The target is a zinc-ribbon domain-containing protein from Eubacteriales, possibly just one domain of it.

Target sequence: MFYLFCSYCGEKLPDTALFCHKCGAKIGSAPTVANKVKLILDRASQVYLVNPPIKAVVNGTIYVSIENGHTETVELDPGPCVVELSGSFRKAKLEFDLQKDTVVEIGFNRITGKLTASIK

Starting minibinder: SSEEMLKKLIEMLKNLIKQIKAVKEMKKKAREKGDKELEKELKRKELKLLDQKMFLAFALDVIYEFAMENGPDEEKKKYKELKEEIEELLEN

All structures and binding outcomes here come from computational prediction, and none has been measured experimentally.

The first variant carries Phe58Asp and Asp61Ser in the binder's second helix, and it is predicted to bind more loosely than the starting design. Phe58 lies against target Tyr48, Val50, Pro52, Ser88 and Phe108. Aspartate gives up the aromatic neighbours but hydrogen-bonds to Ser88 and the Asn51 backbone. Ser61, meanwhile, loses Asp61's contact with target Pro52 and its hydrogen bonds to Ser88. Either change could be responsible, and the start remains the incumbent.

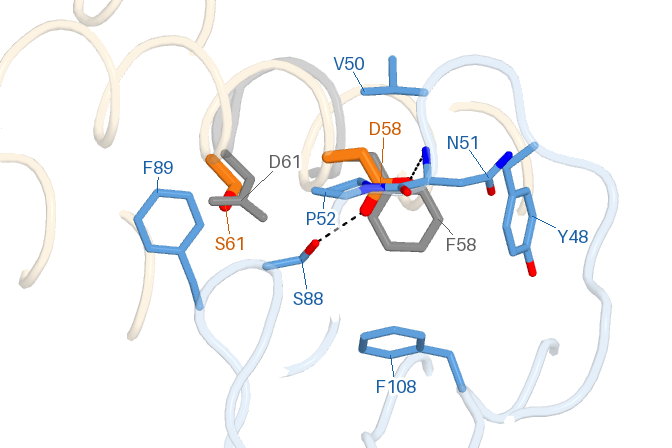
Phe58Asp and Asp61Ser beside target Tyr48, Asn51, Pro52 and Ser88, with old side chains gray, new ones orange and target residues blue. Dashes in these pictures mark polar contacts in a single prediction; a bond that most other predictions lack is treated as absent in the text.

Given Ala57Leu and Asp61Glu, binding is expected to be greatly diminished. Leu57, like alanine, only grazes the target loop around Phe89. Glu61 keeps aspartate's contacts, and binder Glu65 gains a salt bridge to target Lys55, so the contacts don't explain the drop.

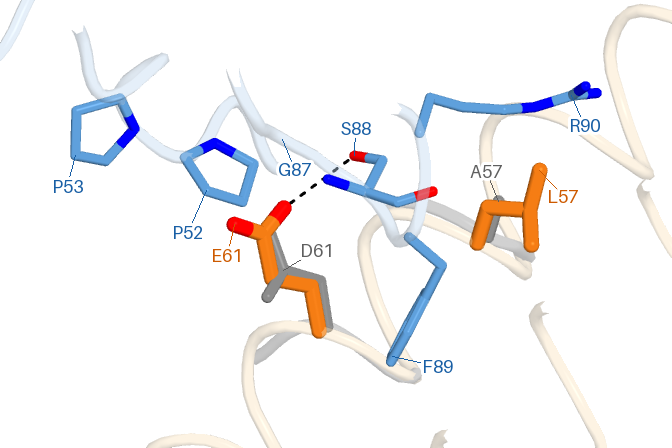
Ala57Leu and Asp61Glu near target Pro52, Ser88, Phe89 and Arg90.

The Asp61Thr and Glu87Gln variant, modelled with the target, appears to be a weaker binder. Threonine still hydrogen-bonds to the target's Ser88 side chain, but loses the backbone bond and the contact with Phe89. Gln87, in the third helix, touches Phe89 as glutamate does, so the visible losses are at position 61.

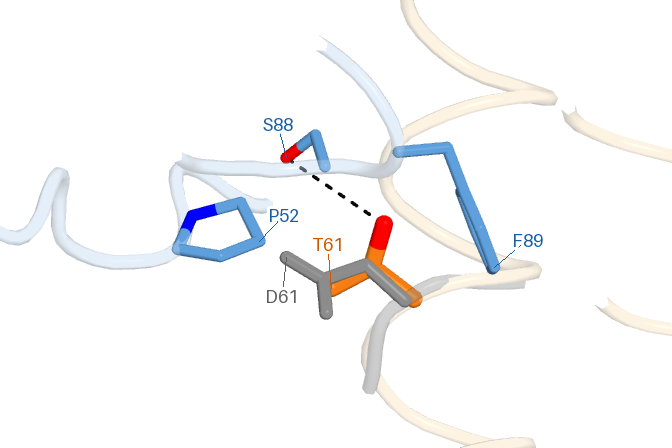
Asp61Thr with target Pro52, Ser88 and Phe89.

If Phe58Val and Leu90Asp are introduced, the prediction is severe impairment. No reliable complex emerges, so I can only reason from what is removed. Valine is much smaller than the ring it replaces and offers no side-chain hydrogen bonds in return, while Asp90 puts a charge where leucine rests on target Phe89 and Arg90.

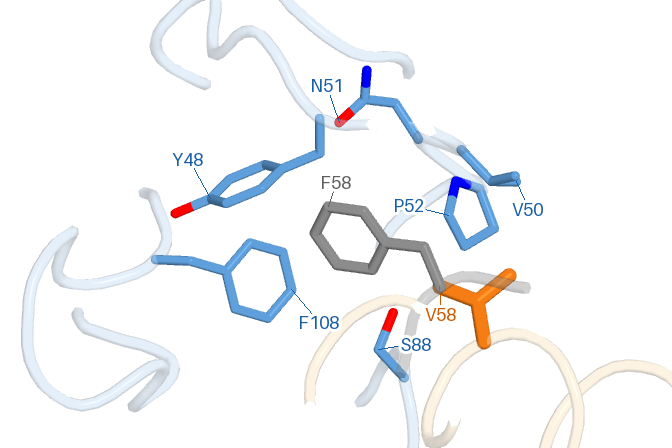
Phe58Val amid target Tyr48, Val50, Pro52, Ser88 and Phe108.

Met54Arg with Glu87Ser seems highly unfavorable to predicted binding. Again the model cannot settle on an arrangement. Met54 sits against target Tyr48 and Phe108, and arginine would bring a positive charge near target Arg110. Serine may also be too short to reach Phe89 as Glu87 does.

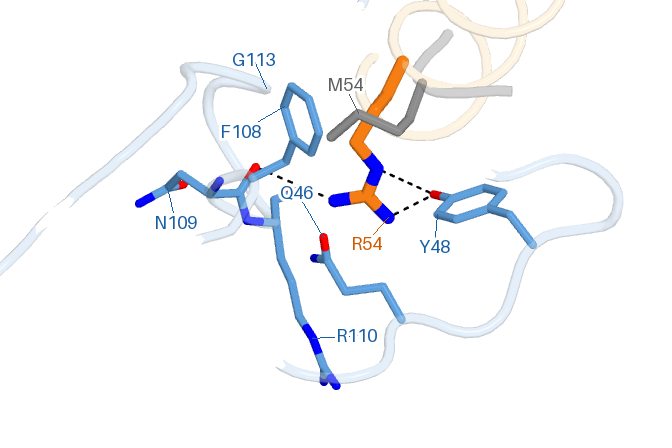
Met54Arg near target Tyr48, Phe108 and Arg110.

Next come Phe58Tyr and Tyr64Val, and the result is a far looser predicted binder than the incumbent. There is no trustworthy structure to inspect. The added hydroxyl may fit poorly at position 58, or valine may fail to replace Tyr64's ring against target Phe89.

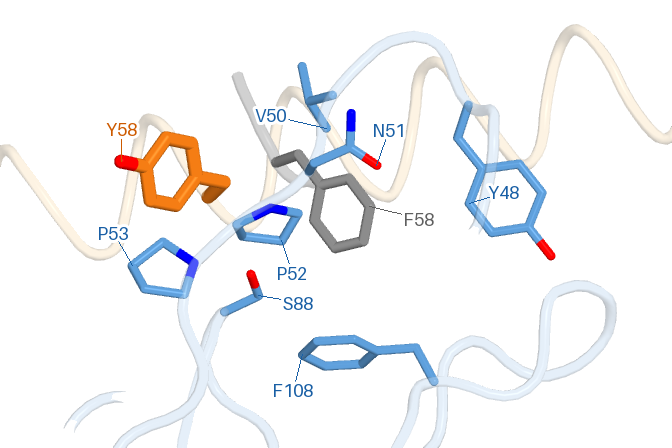
Phe58Tyr among target Tyr48, Val50, Pro52 and Phe108.

With Asp51Ala and Lys83Met, the model expects much poorer binding. Met83, in the third helix, preserves lysine's contact with target Phe89. Ala51 has no stable partner, whereas Asp51 forms a salt bridge with target Arg110, making that lost charge pair the likelier cause.

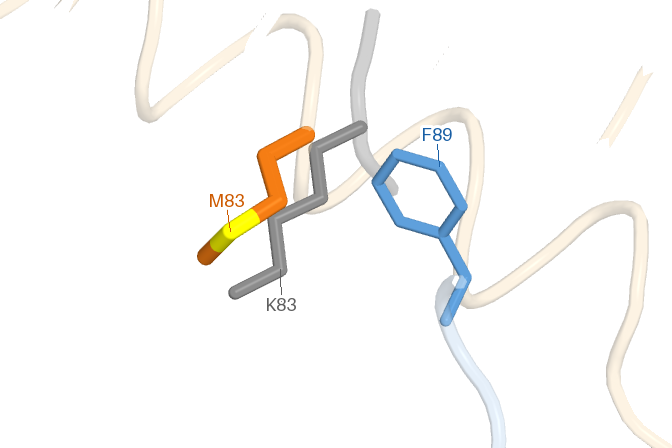
Lys83Met next to target Phe89.

The modelled Asp51Asn and Ala57Pro variant looks like a weaker binder. Asparagine resembles aspartate in shape but lacks its charge, and the bridge to target Arg110 disappears. Pro57 touches target Arg90, though proline tends to distort a helix. Neighbouring contacts shift too, with binder Leu50 leaving target Ile111.

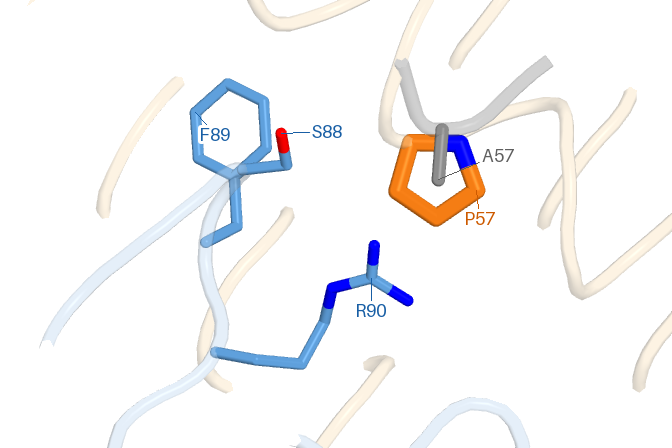
Ala57Pro beside target Ser88, Phe89 and Arg90.

If Asp51Asn is paired with Asp61Pro, the computed verdict is heavy impairment. The Arg110 bridge goes again, and proline cannot make Asp61's hydrogen bonds to target Ser88. Binder Leu50, Met54 and Phe58 lose target Ile111, Phe108 and Pro52 respectively, which suggests the helix sits differently despite new contacts with target Arg90.

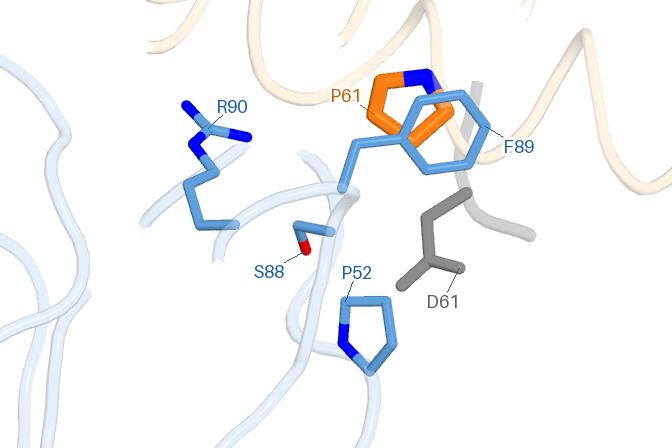
Asp61Pro with target Pro52, Ser88, Phe89 and Arg90.

Phe55Asn with Phe58Asp appears favorable to predicted binding. Phe55 rests on target Leu49 and Val50, whereas asparagine stays against Leu49 and hydrogen-bonds to its backbone. Asp58 again bonds to target Ser88 and the Asn51 backbone. Binder Val62 now reaches target Pro52 and binder Glu65 pairs with target Lys55, although Asp61 loses its bonds to Ser88.

This target loop looks greasy, but its backbone offers hydrogen-bonding partners that short polar side chains seem well suited to. Phe58Asp also appears in the weaker first variant, so its company evidently matters. Both substitutions go into the new incumbent.

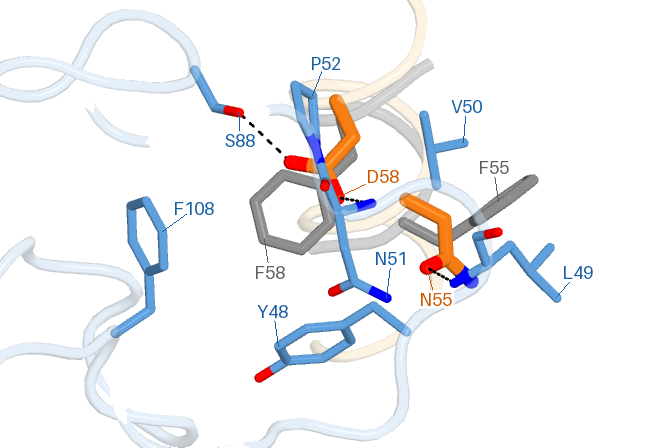
Phe55Asn and Phe58Asp along target Leu49, Val50, Asn51, Pro52 and Ser88.

With Ala57Ile and Ile86Trp under evaluation, the result is a much looser predicted binder than the new incumbent. Ile57 presses on target Ser88, and Trp86 retains contact with Phe89. However, binder Glu65, Glu87 and Leu90 lose their side-chain contacts with target Lys55, Phe89 and Arg90 respectively. The extra bulk may be displacing the helices.

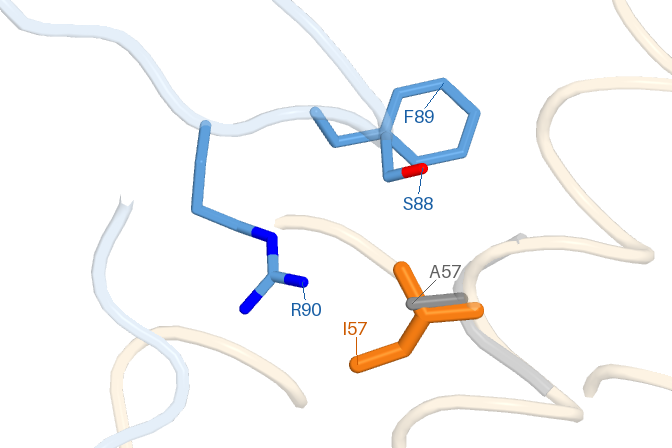
Ala57Ile against target Ser88, Phe89 and Arg90.

Given Val62Ala and Glu91Ala, expected binding is diminished. Valine rests on target Pro52, while alanine merely brushes Val50. Position 91, in the binder's tail, has no lasting target contact either way, so lost packing at 62 is the more visible explanation.

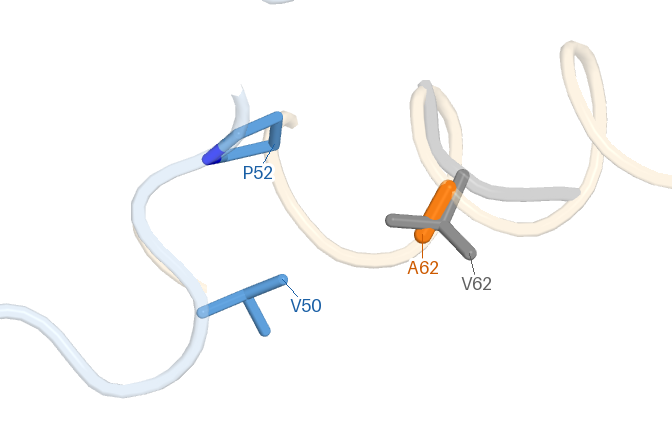
Val62Ala near target Val50 and Pro52.

The Asp51Leu and Asp58Ser variant is modelled as a far weaker binder. Leu51 trades the salt bridge with target Arg110 for contact with Tyr48. Ser58 keeps the hydrogen bond to target Ser88 but loses the one to the Asn51 backbone. Binder Asp61 regains a bond to the Ser88 backbone, apparently without compensating.

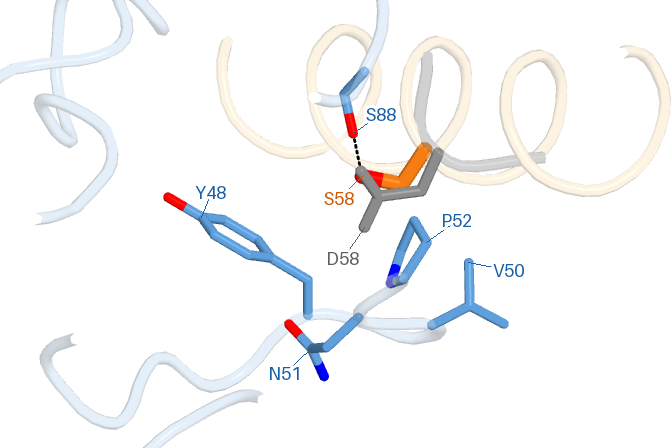
Asp58Ser with target Val50, Asn51, Pro52 and Ser88.

If Met54Ile and Val62Trp go in, the forecast is a large impairment. Ile54 keeps target Tyr48 but exchanges Phe108 for Gly113. Trp62, for all its size, loses Pro52 and finds no steady replacement. Binder Asp58 gains a salt bridge to target Arg90, a reminder that a new charge pair doesn't guarantee a better design.

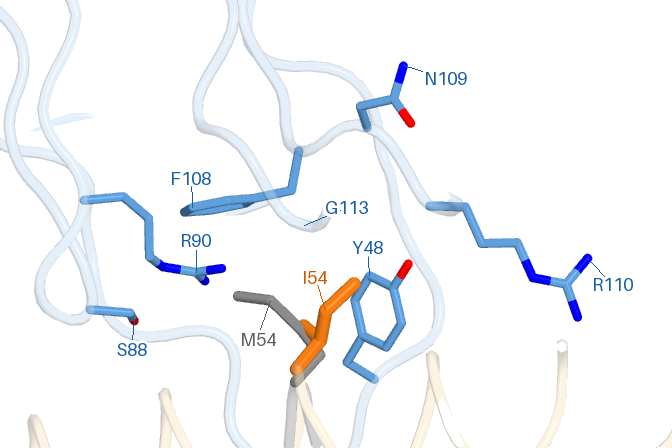
Met54Ile near target Tyr48, Phe108 and Gly113.

Asp51Asn with Glu87Arg seems unfavorable to computed binding. Asn51 touches target Tyr48 but gives up the Arg110 bridge. Arg87 still lies against target Phe89, yet brings its positive charge close to Lys91. Both changes plausibly worsen the electrostatic match.

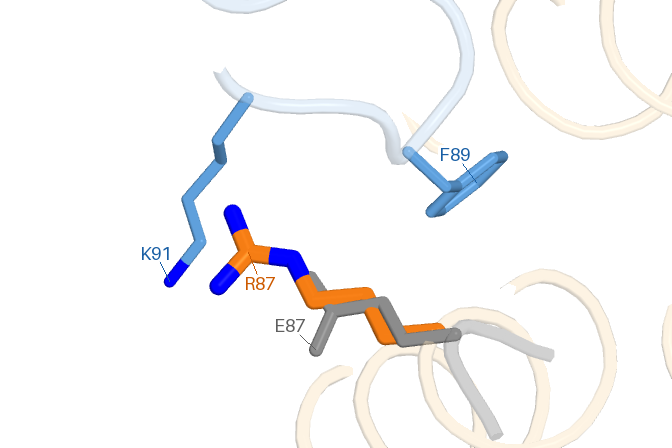
Glu87Arg beside target Phe89 and Lys91.

Ala57Gly and Asp58Ile together give a much looser predicted binder than the incumbent. Isoleucine contacts target Tyr48, Val50 and Pro52 but cannot make aspartate's hydrogen bonds. Glycine hardly reaches the target and may destabilize the helix. Further along, binder Asp61 and Val62 leave target Pro52, and the bridge to target Lys55 breaks.

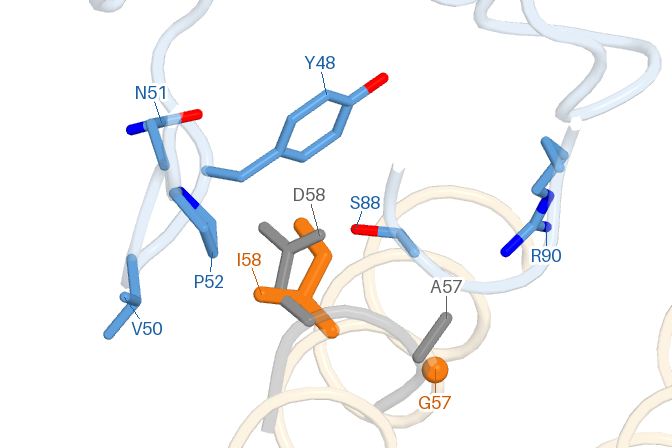
Ala57Gly and Asp58Ile near target Tyr48, Val50, Pro52 and Ser88.

Given Leu6Phe and Met54Asn, the model expects improved binding. Phe6, in the first helix, just reaches target Phe89, where leucine has no steady contact. Asn54 keeps target Tyr48 and lets go of Phe108. Binder Leu47 picks up target Arg110, while binder Val62 and Leu90 lose Pro52 and Phe89 respectively. These mixed changes don't clearly explain the gain or show which substitution earns it. Both are kept.

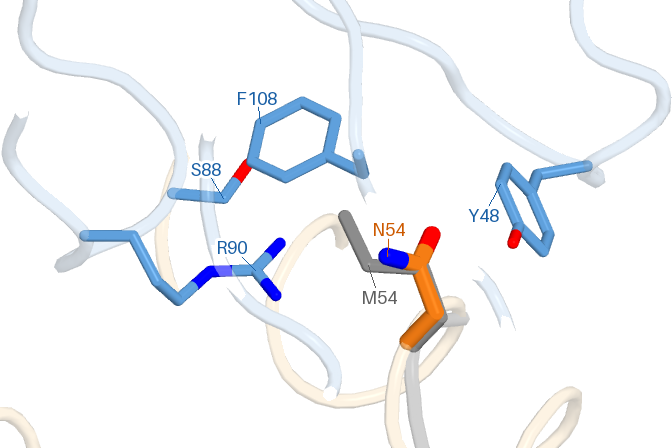
Met54Asn with target Tyr48, Ser88, Arg90 and Phe108.

That last variant is the best design overall, carrying Leu6Phe, Met54Asn, Phe55Asn and Phe58Asp. Its interface is modelled with confidence, and its predicted binding is far better than the start's.

Final sequence: SSEEMFKKLIEMLKNLIKQIKAVKEMKKKAREKGDKELEKELKRKELKLLDQKNNLADALDVIYEFAMENGPDEEKKKYKELKEEIEELLEN

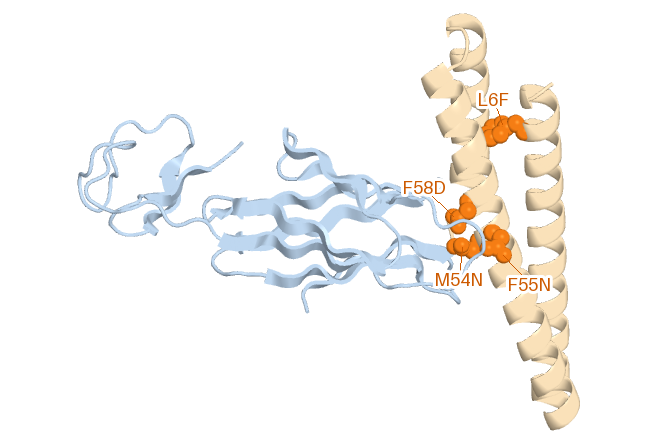
The final complex, with the target pale blue, the binder pale orange and the side chains that differ from the start as orange spheres.

For this target, the predictions favor short polar side chains in the middle of the binder's second helix. Asn55 bonds to the target's Leu49 backbone, Asp58 bonds to Ser88 and the Asn51 backbone, and Asn54 lies against Tyr48. On either side they favor acids, with binder Asp51 facing target Arg110 and binder Glu65 facing target Lys55. Every variant that replaces Asp51 or Asp61 is predicted to bind worse, although Asp61 ends up packing against target Pro52, Ser88 and Phe89 without hydrogen bonds.

The favored design also surrounds target Phe89 with binder Leu60, Tyr64, Lys83, Ile86 and Glu87, so those positions appear to want rings or sizeable carbon chains. Binder Leu47, Leu50 and Leu90 add packing against target Arg110, Ile111 and Arg90 respectively.

The predictions lean toward keeping alanine at 57 and valine at 62. They argue against proline or glycine in the second helix, tryptophan at 62 or 86, and arginine at 54 or 87, near the target's own positive charges. Since every variant changes two residues, these preferences for individual positions remain inferences.